Substitutions in a nanobody against a GIY-YIG domain-containing protein

The target was a GIY-YIG domain-containing protein, or one domain of it: MAFTYMLRCADGTFYTGWTVDINMRLAAHNAGKAARYTRCRLPVELVYYEEFPEQNAARKREAAIKKMSRRQKERLVKSDYEL

The starting nanobody, numbered sequentially along its chain, was: QLQLVESGGGLVQAGGSMRLSCAASGFDSNMVVGWHRQAPGKQRELVAKIMGDSTIYDDSVKGRFTISRDNTKNTVYLQMNSLKVEDTAVYYCAAARYRDGIRREYWGQGTQVTVSS

Here is the predicted structure of the unmutated complex.
């Protein structure tokens, strides 16, 4: 079981990652013990996540989300697939 | 198939409060649950959503509305305080589940909220 997720950072930017444990990963980010990008932009909040049976699928999705525009990422956050 | 049933809507005076409920046959801990609303002649918009312990609100309701979840009752709530005429809409509960790379969305039938001045 693995997850792809997005955080909204304190500066309003998004961070995308993957993990096997959402709660532990979010706590690590807010403790400043996860990624350099988020450490400089605390606090962060979880705004999106997806579940996958395998880590490779979560990593592939992470890469795809990182290529998205700001507008596309905002659509994921709002759960508005009405297009 | 997951069924969502909203309840708690009705008529309320401006400045009043109301709590909406969304009961489901079963929420798992990985579902994202949210409330959307659609006013007459407008597009449906996200009001609030809850993802595990994290919550997100539209700016127009921030500080006035609170989304919460009771996993023992398979129910998600929207507490609406300081209601305004502009909050008049049909409110929909929605849940999303990603499993095996497939996103499925489930929607309730909607409940009318009418705020009178």
């Amino acid at each position: 079981m693995a997850f792809t997720y997005m955080l909204r950072c304190a500066d309003g930017t998004f961070y995308t990652g993957w993990t096997v444990d959402i709660n532990m990963r979010l706590a690590a980010h807010n403790a400043g013990k996860a990624a350099r990008y988020t450490r400089c932009r605390l606090p962060v909040e979880l705004v999106y996540y997806e579940e996958f049976p395998e880590q490779n699928a979560a990593r592939k999705r992470e890469a795809a989300i990182k290529k998205m525009s700001r507008r596309q990422k905002e659509r994921l956050v709002k759960s508005d697939y009405e297009l | 198939q997951l069924q969502l049933v909203e309840s708690g809507g009705g008529l309320v005076q401006a400045g009043g409060s109301m709590r909406l409920s969304c009961a489901a046959s079963g929420f798992d801990s990985n579902m994202v649950v949210g409330w959307h609303r659609q006013a007459p002649g407008k597009q449906r918009e996200l009001v609030a959503k809850i993802m595990g312990d994290s919550t997100i609100y539209d700016d127009s309701v921030k500080g006035r509305f609170t989304i919460s979840r009771d996993n023992t009752k398979n129910t998600v709530y929207l507490q609406m305080n300081s209601l305004k005429v502009e909050d008049t809409a049909v409110y929909y509960c929605a849940a999303a589940r990603y499993r095996d790379g497939i996103r499925r969305e489930y929607w309730g039938q909607g409940t009318q909220v009418t705020v009178s001045s």

All structures were computed rather than measured, and each effect on binding was a prediction drawn from the modelled interface.

The first mutant changed the binder's serine 29 to leucine; predicted binding was diminished. Ser29, in CDR1, had only grazed the target's Tyr49, and the mutant could not be placed on the target with confidence. So slight a contact did not explain the loss. The starting sequence remained the working design.

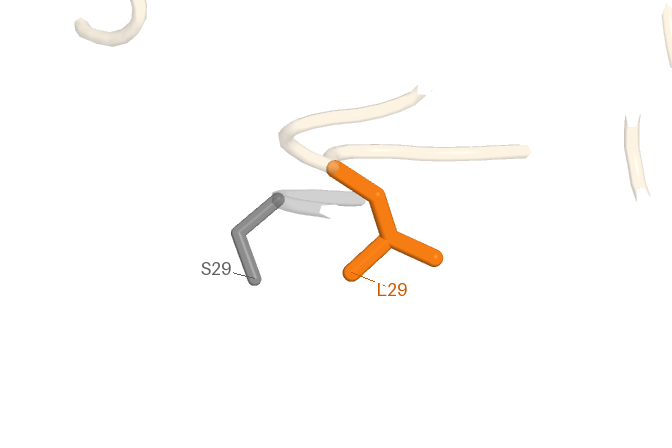
Serine 29 (gray) to leucine (orange), overlaid on the earlier pose, with no target residue (blue in other close-ups) near enough to be drawn. The close-ups each come from a single predicted structure, whose polar contacts are dashed; the text counts only contacts that most of the models share.

The asparagine 30 to histidine mutant's predicted affinity decreased. The binder's Asn30 had rested against the target's Phe3 and Glu51, hydrogen bonding to Glu51 and, through its backbone, to Tyr49. No reliable pose emerged for the mutant, which was discarded. Histidine can also donate a hydrogen bond, but its larger ring may not have reproduced the geometry of the amide.

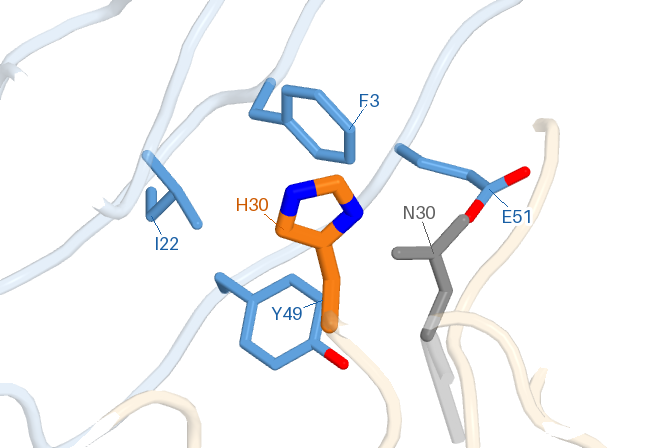
Asparagine 30 to histidine, with the target's Phe3, Ile22, Tyr49 and Glu51.

With isoleucine 56 changed to serine, modelled binding appeared diminished. Ile56, in CDR2, had made a nonpolar contact with the target's Val47. The mutant's position was uncertain, but a short, polar serine would probably have covered the valine less well. Isoleucine was retained.

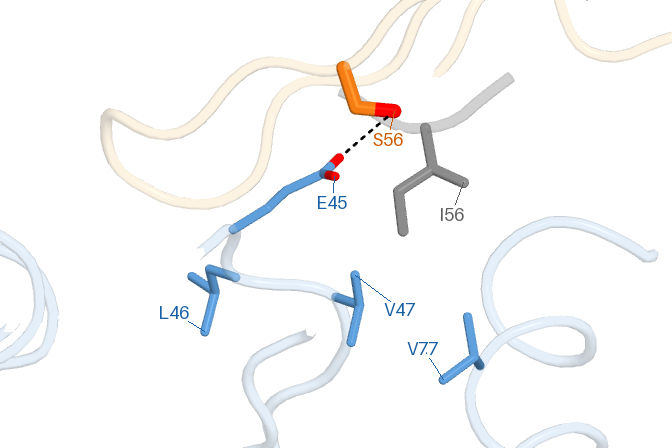
Isoleucine 56 to serine, with the target's Glu45, Leu46, Val47 and Val77.

Changing arginine 103 to phenylalanine was predicted to leave the nanobody a weaker binder. Arg103, in CDR3, had lain against the target's Tyr81. Although phenylalanine can stack on tyrosine, no convincing complex formed in the model, suggesting that a ring could not replace the reach or positive charge of arginine. The working design stood.

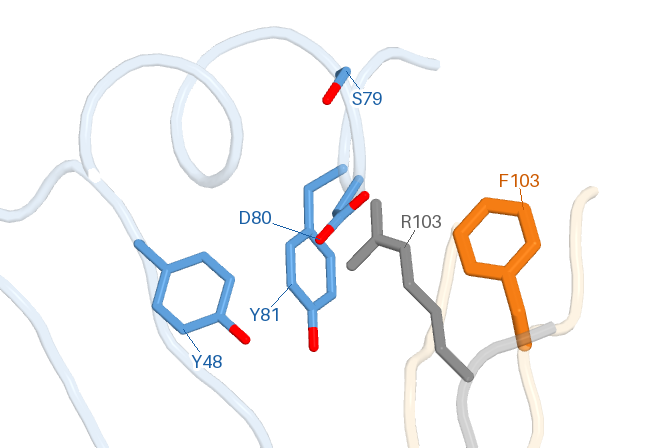
Arginine 103 to phenylalanine, with the target's Tyr48, Ser79, Asp80 and Tyr81.

In the calculations, aspartate 100 to phenylalanine appeared to compromise binding. The binder's Asp100 had sat against the target's Pro53. Aromatic rings often pair well with proline, yet this mutant had no dependable pose and was dropped. The CDR3 loop may have needed a small or polar residue here, though the contacts did not establish that.

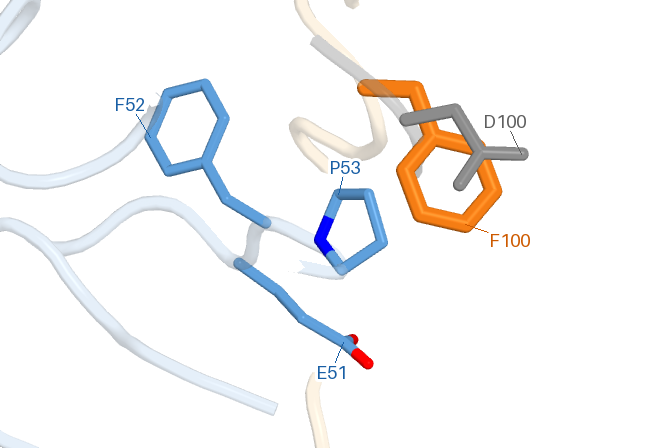
Aspartate 100 to phenylalanine, with the target's Glu51, Phe52 and Pro53.

The predicted grip of the arginine 99 to tyrosine mutant tightened. The binder's Arg99 had scarcely reached the target's Glu51, whereas Tyr99 settled against both Glu51 and Pro53. The broad ring probably offered the proline and the glutamate's carbon chain a better surface than the flexible arginine had. This mutant became the working design.

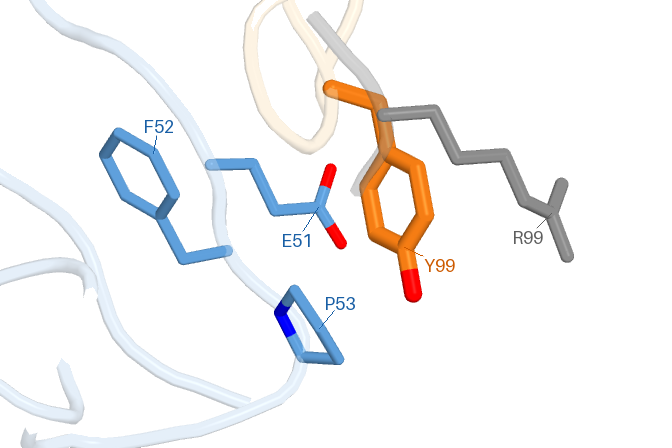
Arginine 99 to tyrosine, with the target's Glu51, Phe52 and Pro53.

The next mutant changed asparagine 30 to aspartate; computed binding was greatly diminished. Aspartate has nearly the shape of asparagine, but its side chain is negatively charged and normally donates no hydrogen bond. No trustworthy pose was found, so the cause could only be inferred: the bond to the target's Glu51 had probably given way to repulsion between carboxylates. Asparagine was kept.

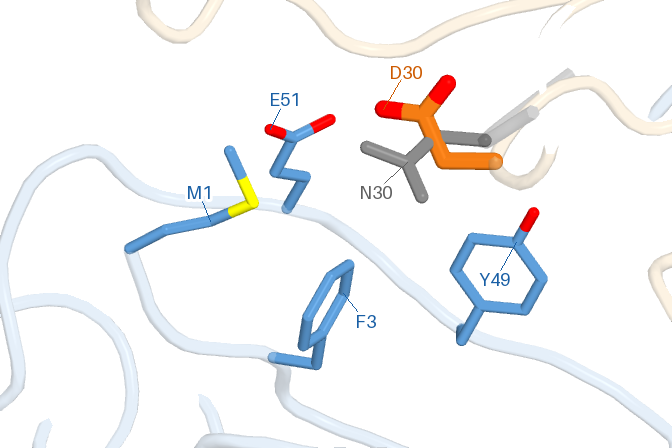
Asparagine 30 to aspartate, overlaid on the earlier pose, with the target's Met1, Phe3, Tyr49 and Glu51.

The aspartate 53 to tyrosine mutant's expected affinity decreased. Asp53, in CDR2, had only brushed the target's Asn23, and the larger residue left the binder without a well-defined placement. The contacts offered no clear reason, and the substitution was set aside.

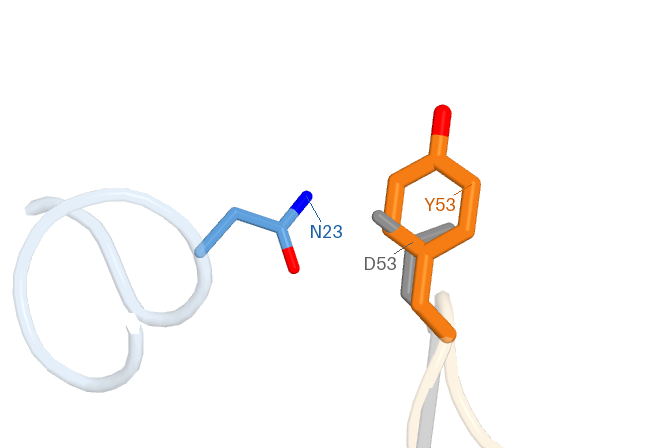
Aspartate 53 to tyrosine, overlaid on the earlier pose, with the target's Asn23.

With tyrosine 99 changed to isoleucine, modelled binding appeared sharply diminished. The binder's tyrosine ring had spanned the target's Glu51 and Pro53, while the mutant could not be positioned reliably. Hydrophobicity alone seemed insufficient, perhaps because the shorter, branched isoleucine lacked a flat face. Tyr99 stayed in the working design.

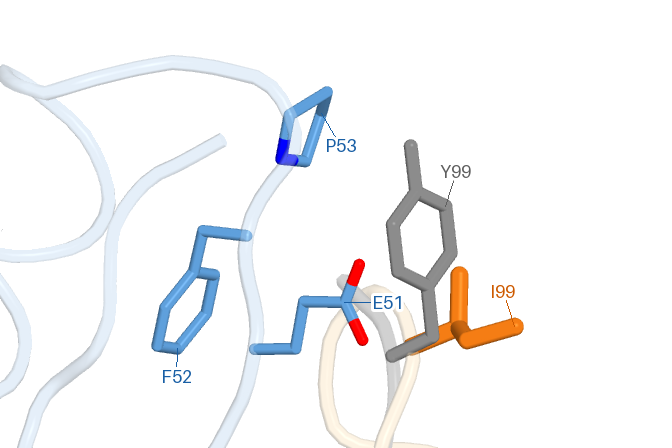
Tyrosine 99 to isoleucine, with the target's Glu51, Phe52 and Pro53.

Changing asparagine 30 to threonine was expected to make the nanobody a weaker binder. The mutant's bound arrangement was unresolved, and it was not kept. Threonine holds its polar group closer to the backbone and may have fallen short of the target's Glu51. As with histidine and aspartate, polarity seemed no substitute for the length and bonding pattern of the amide.

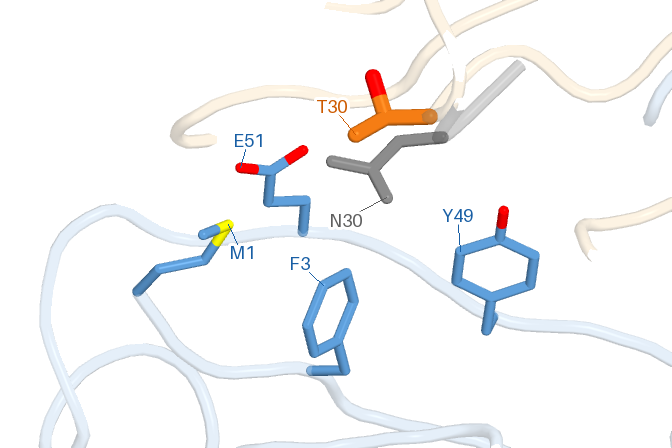
Asparagine 30 to threonine, with the target's Met1, Phe3, Tyr49 and Glu51.

According to the predictions, serine 54 to tyrosine appeared to compromise binding. Ser54, in CDR2, had fitted against the target's Leu46. A tyrosine might have covered more of that leucine, but the mutant yielded no credible pose, possibly because the ring had too little room. Serine was retained.

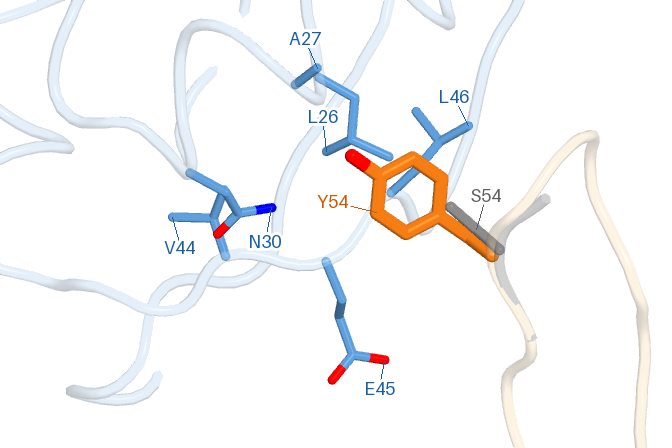
Serine 54 to tyrosine, overlaid on the earlier pose, with target residues including Leu26, Val44, Glu45 and Leu46.

The modelled grip of the arginine 103 to glutamate mutant loosened markedly. In the working design, Arg103 by then hydrogen bonded to the backbone of the target's Ser79 and Asp80 and leaned on Asp80 and Tyr81. The mutant's placement was in doubt, but glutamate cannot donate such bonds and would probably have been repelled by Asp80. As with phenylalanine, the loss pointed to a need for a long, positive side chain, and arginine stayed.

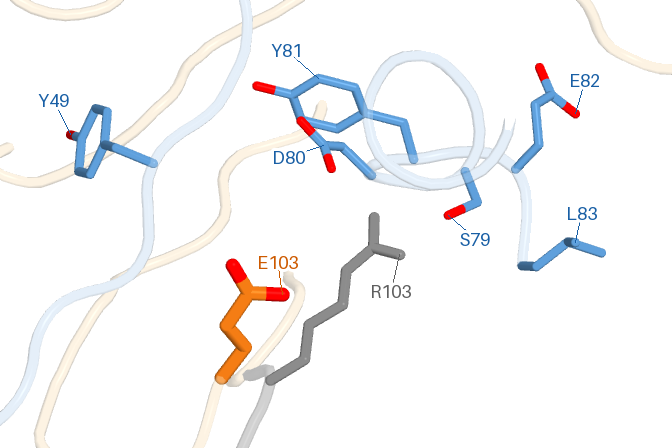
Arginine 103 to glutamate, overlaid on the earlier pose, with the target's Tyr49 and Ser79 through Leu83.

Another mutant changed tyrosine 99 to histidine; predicted binding was diminished. Its contacts could not be assigned with confidence, and it was discarded. The penalty was smaller than for isoleucine, consistent with the target's Glu51 and Pro53 favoring a flat ring, and with the larger ring of tyrosine covering them best.

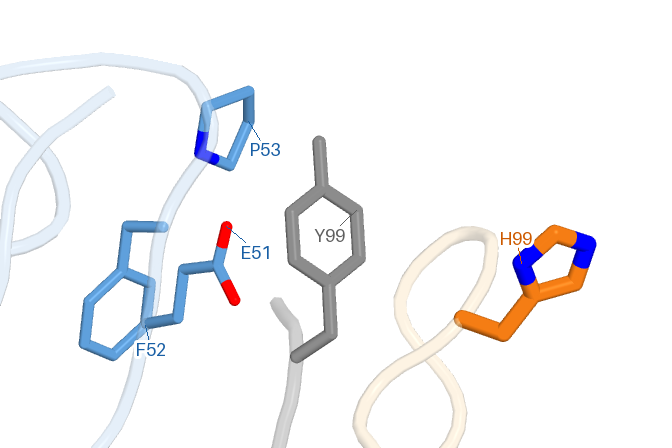
Tyrosine 99 to histidine, overlaid on the earlier pose, with the target's Glu51, Phe52 and Pro53.

The tyrosine 98 to histidine mutant's predicted affinity increased. The binder's Tyr98 had pressed against the target's Tyr48 and Glu50 and shared a backbone hydrogen bond with Glu51. His98 preserved the Glu50 contact and the backbone pairing, and it hydrogen bonded to Tyr48, suggesting that a compact polar ring suited this stretch of strand. Elsewhere, the binder's Asp53 gained packing and hydrogen bonds with the target's Asn23, while the binder's Lys49 lost its bonds to the target backbone at Val47 and Val77, so the benefit may not have been wholly local. His98 joined Tyr99 in the working design.

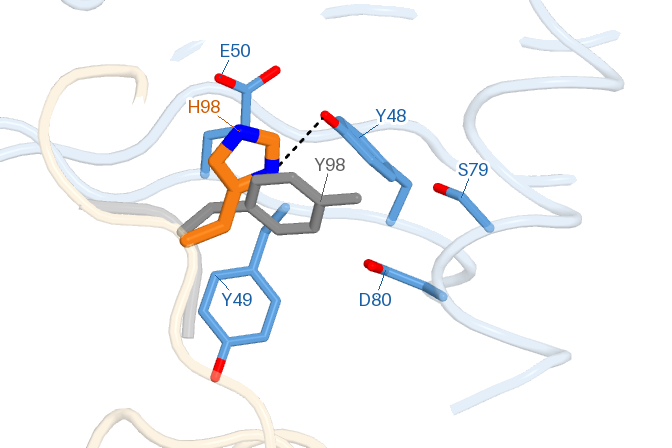
Tyrosine 98 to histidine, with the target's Tyr48, Tyr49, Glu50, Ser79 and Asp80.

With alanine 96 changed to leucine, modelled binding appeared enhanced. Ala96, in CDR3, had touched the target's terminal Leu83, and the longer Leu96 reached Asp80 as well. The binder also shifted on the target. Its Asn30 gave up the contact with Phe3 and the hydrogen bonds to Tyr49 and Glu51. Instead, its Ser29 and Asn30 bonded to the target's Asn23, and its Asp28 to the target's Tyr49. Greater burial of nonpolar surface plausibly helped, although this could not be separated from the rearrangement of CDR1. Leu96 was carried forward.

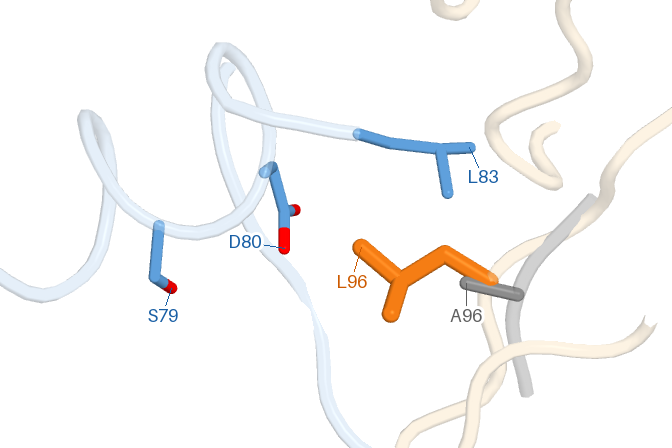
Alanine 96 to leucine, with the target's Ser79, Asp80 and Leu83.

Changing arginine 97 to tyrosine was predicted to leave the nanobody a far weaker binder. Its Arg97 had lain along the target's Glu51 and formed a salt bridge with it, whereas Tyr97 made no lasting contact. The pose moved again: the binder's Asp28, Ser29 and Asn30 lost their new hydrogen bonds, Asn30 returned to the target's Tyr49 and Glu51, and the binder's Val32 met Tyr49. Those restored contacts apparently did not make up for the missing charge pair, and arginine was kept.

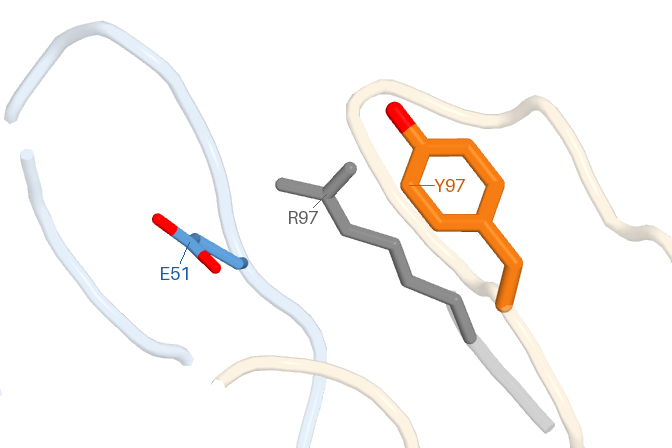
Arginine 97 to tyrosine, with the target's Glu51.

In the calculations, methionine 51 to arginine appeared to compromise binding. Met51, in CDR2, had rested on the target's Asp80 and Tyr81. Arg51 formed a salt bridge with Asp80, touched Val47 and hydrogen bonded to its backbone, but no longer contacted Tyr81. The binder's His36 also replaced its Lys49 in bonding to the backbone of the target's Leu83. The new polar interactions may not have repaid the loss of packing on the aromatic ring and the cost of stripping water from a charged group. Methionine was retained.

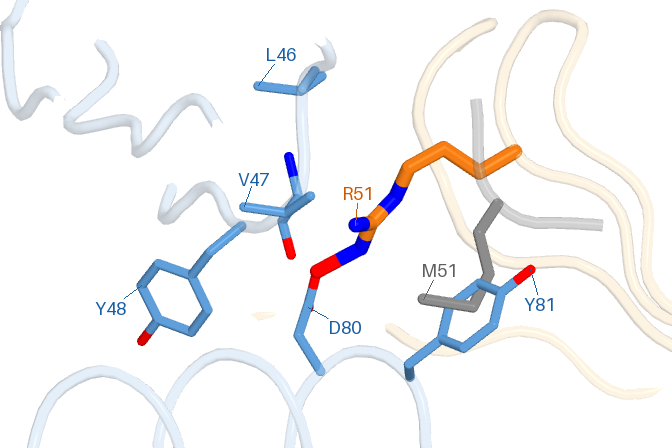
Methionine 51 to arginine, with the target's Leu46, Val47, Tyr48, Asp80 and Tyr81.

The best design overall combined alanine 96 to leucine, tyrosine 98 to histidine and arginine 99 to tyrosine. It was predicted to bind far better than the starting nanobody, and its interface was modelled with confidence.

Its sequence was: QLQLVESGGGLVQAGGSMRLSCAASGFDSNMVVGWHRQAPGKQRELVAKIMGDSTIYDDSVKGRFTISRDNTKNTVYLQMNSLKVEDTAVYYCAALRHYDGIRREYWGQGTQVTVSS

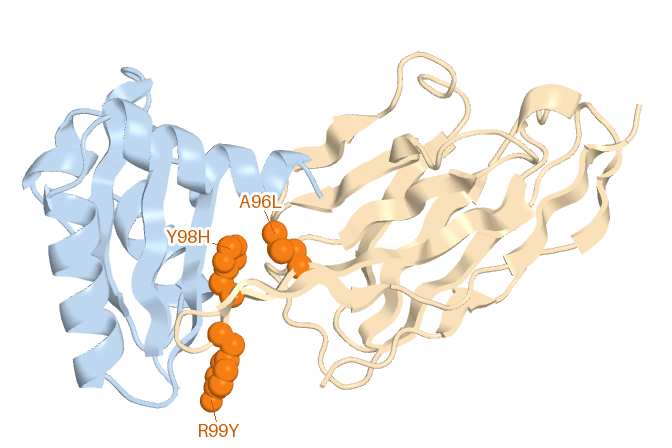
The whole final complex, with the target in pale blue, the binder in pale orange and the side chains that differ from the start as orange spheres.

Taken together, the predictions favored a binder whose CDR3 paired backbone to backbone with the target strand at Glu51 while also reaching the target's C-terminal residues, Ser79 to Leu83. Within that loop, they preferred leucine to alanine at 96, against the target's Asp80 and Leu83, and a positive arginine at 97, opposite Glu51. Position 98 was best served by the small polar ring of histidine, which in the final complex lay on the target's Tyr48 and Glu50 and hydrogen bonded to Asp80. Position 99 favored the larger ring of tyrosine, which ended up against the target's Met1 and Glu51. Aspartate was preferred at 100, beside the target's Pro53, and arginine at 103, as a hydrogen bond donor to the backbone of Ser79.

In the binder's other loops, the predictions favored the neutral amide of asparagine at 30, nonpolar side chains at 51 and 56, both finally resting on the target's Tyr81, and small polar residues at 29, 53 and 54. Of these positions, only 51 was varied after the binder shifted, so the other preferences, like those at 98, 99, 100 and 103, came from the earlier pose.

The largest predicted losses marked what to avoid most: a negative charge at binder position 30 or 103, near the target's carboxylates, a branched aliphatic residue in place of the ring at 99, and removal of the salt bridge at 97. Added bulk was also disfavored at 29, 53, 54 and 100, and even a new salt bridge did not make arginine preferable to methionine at 51.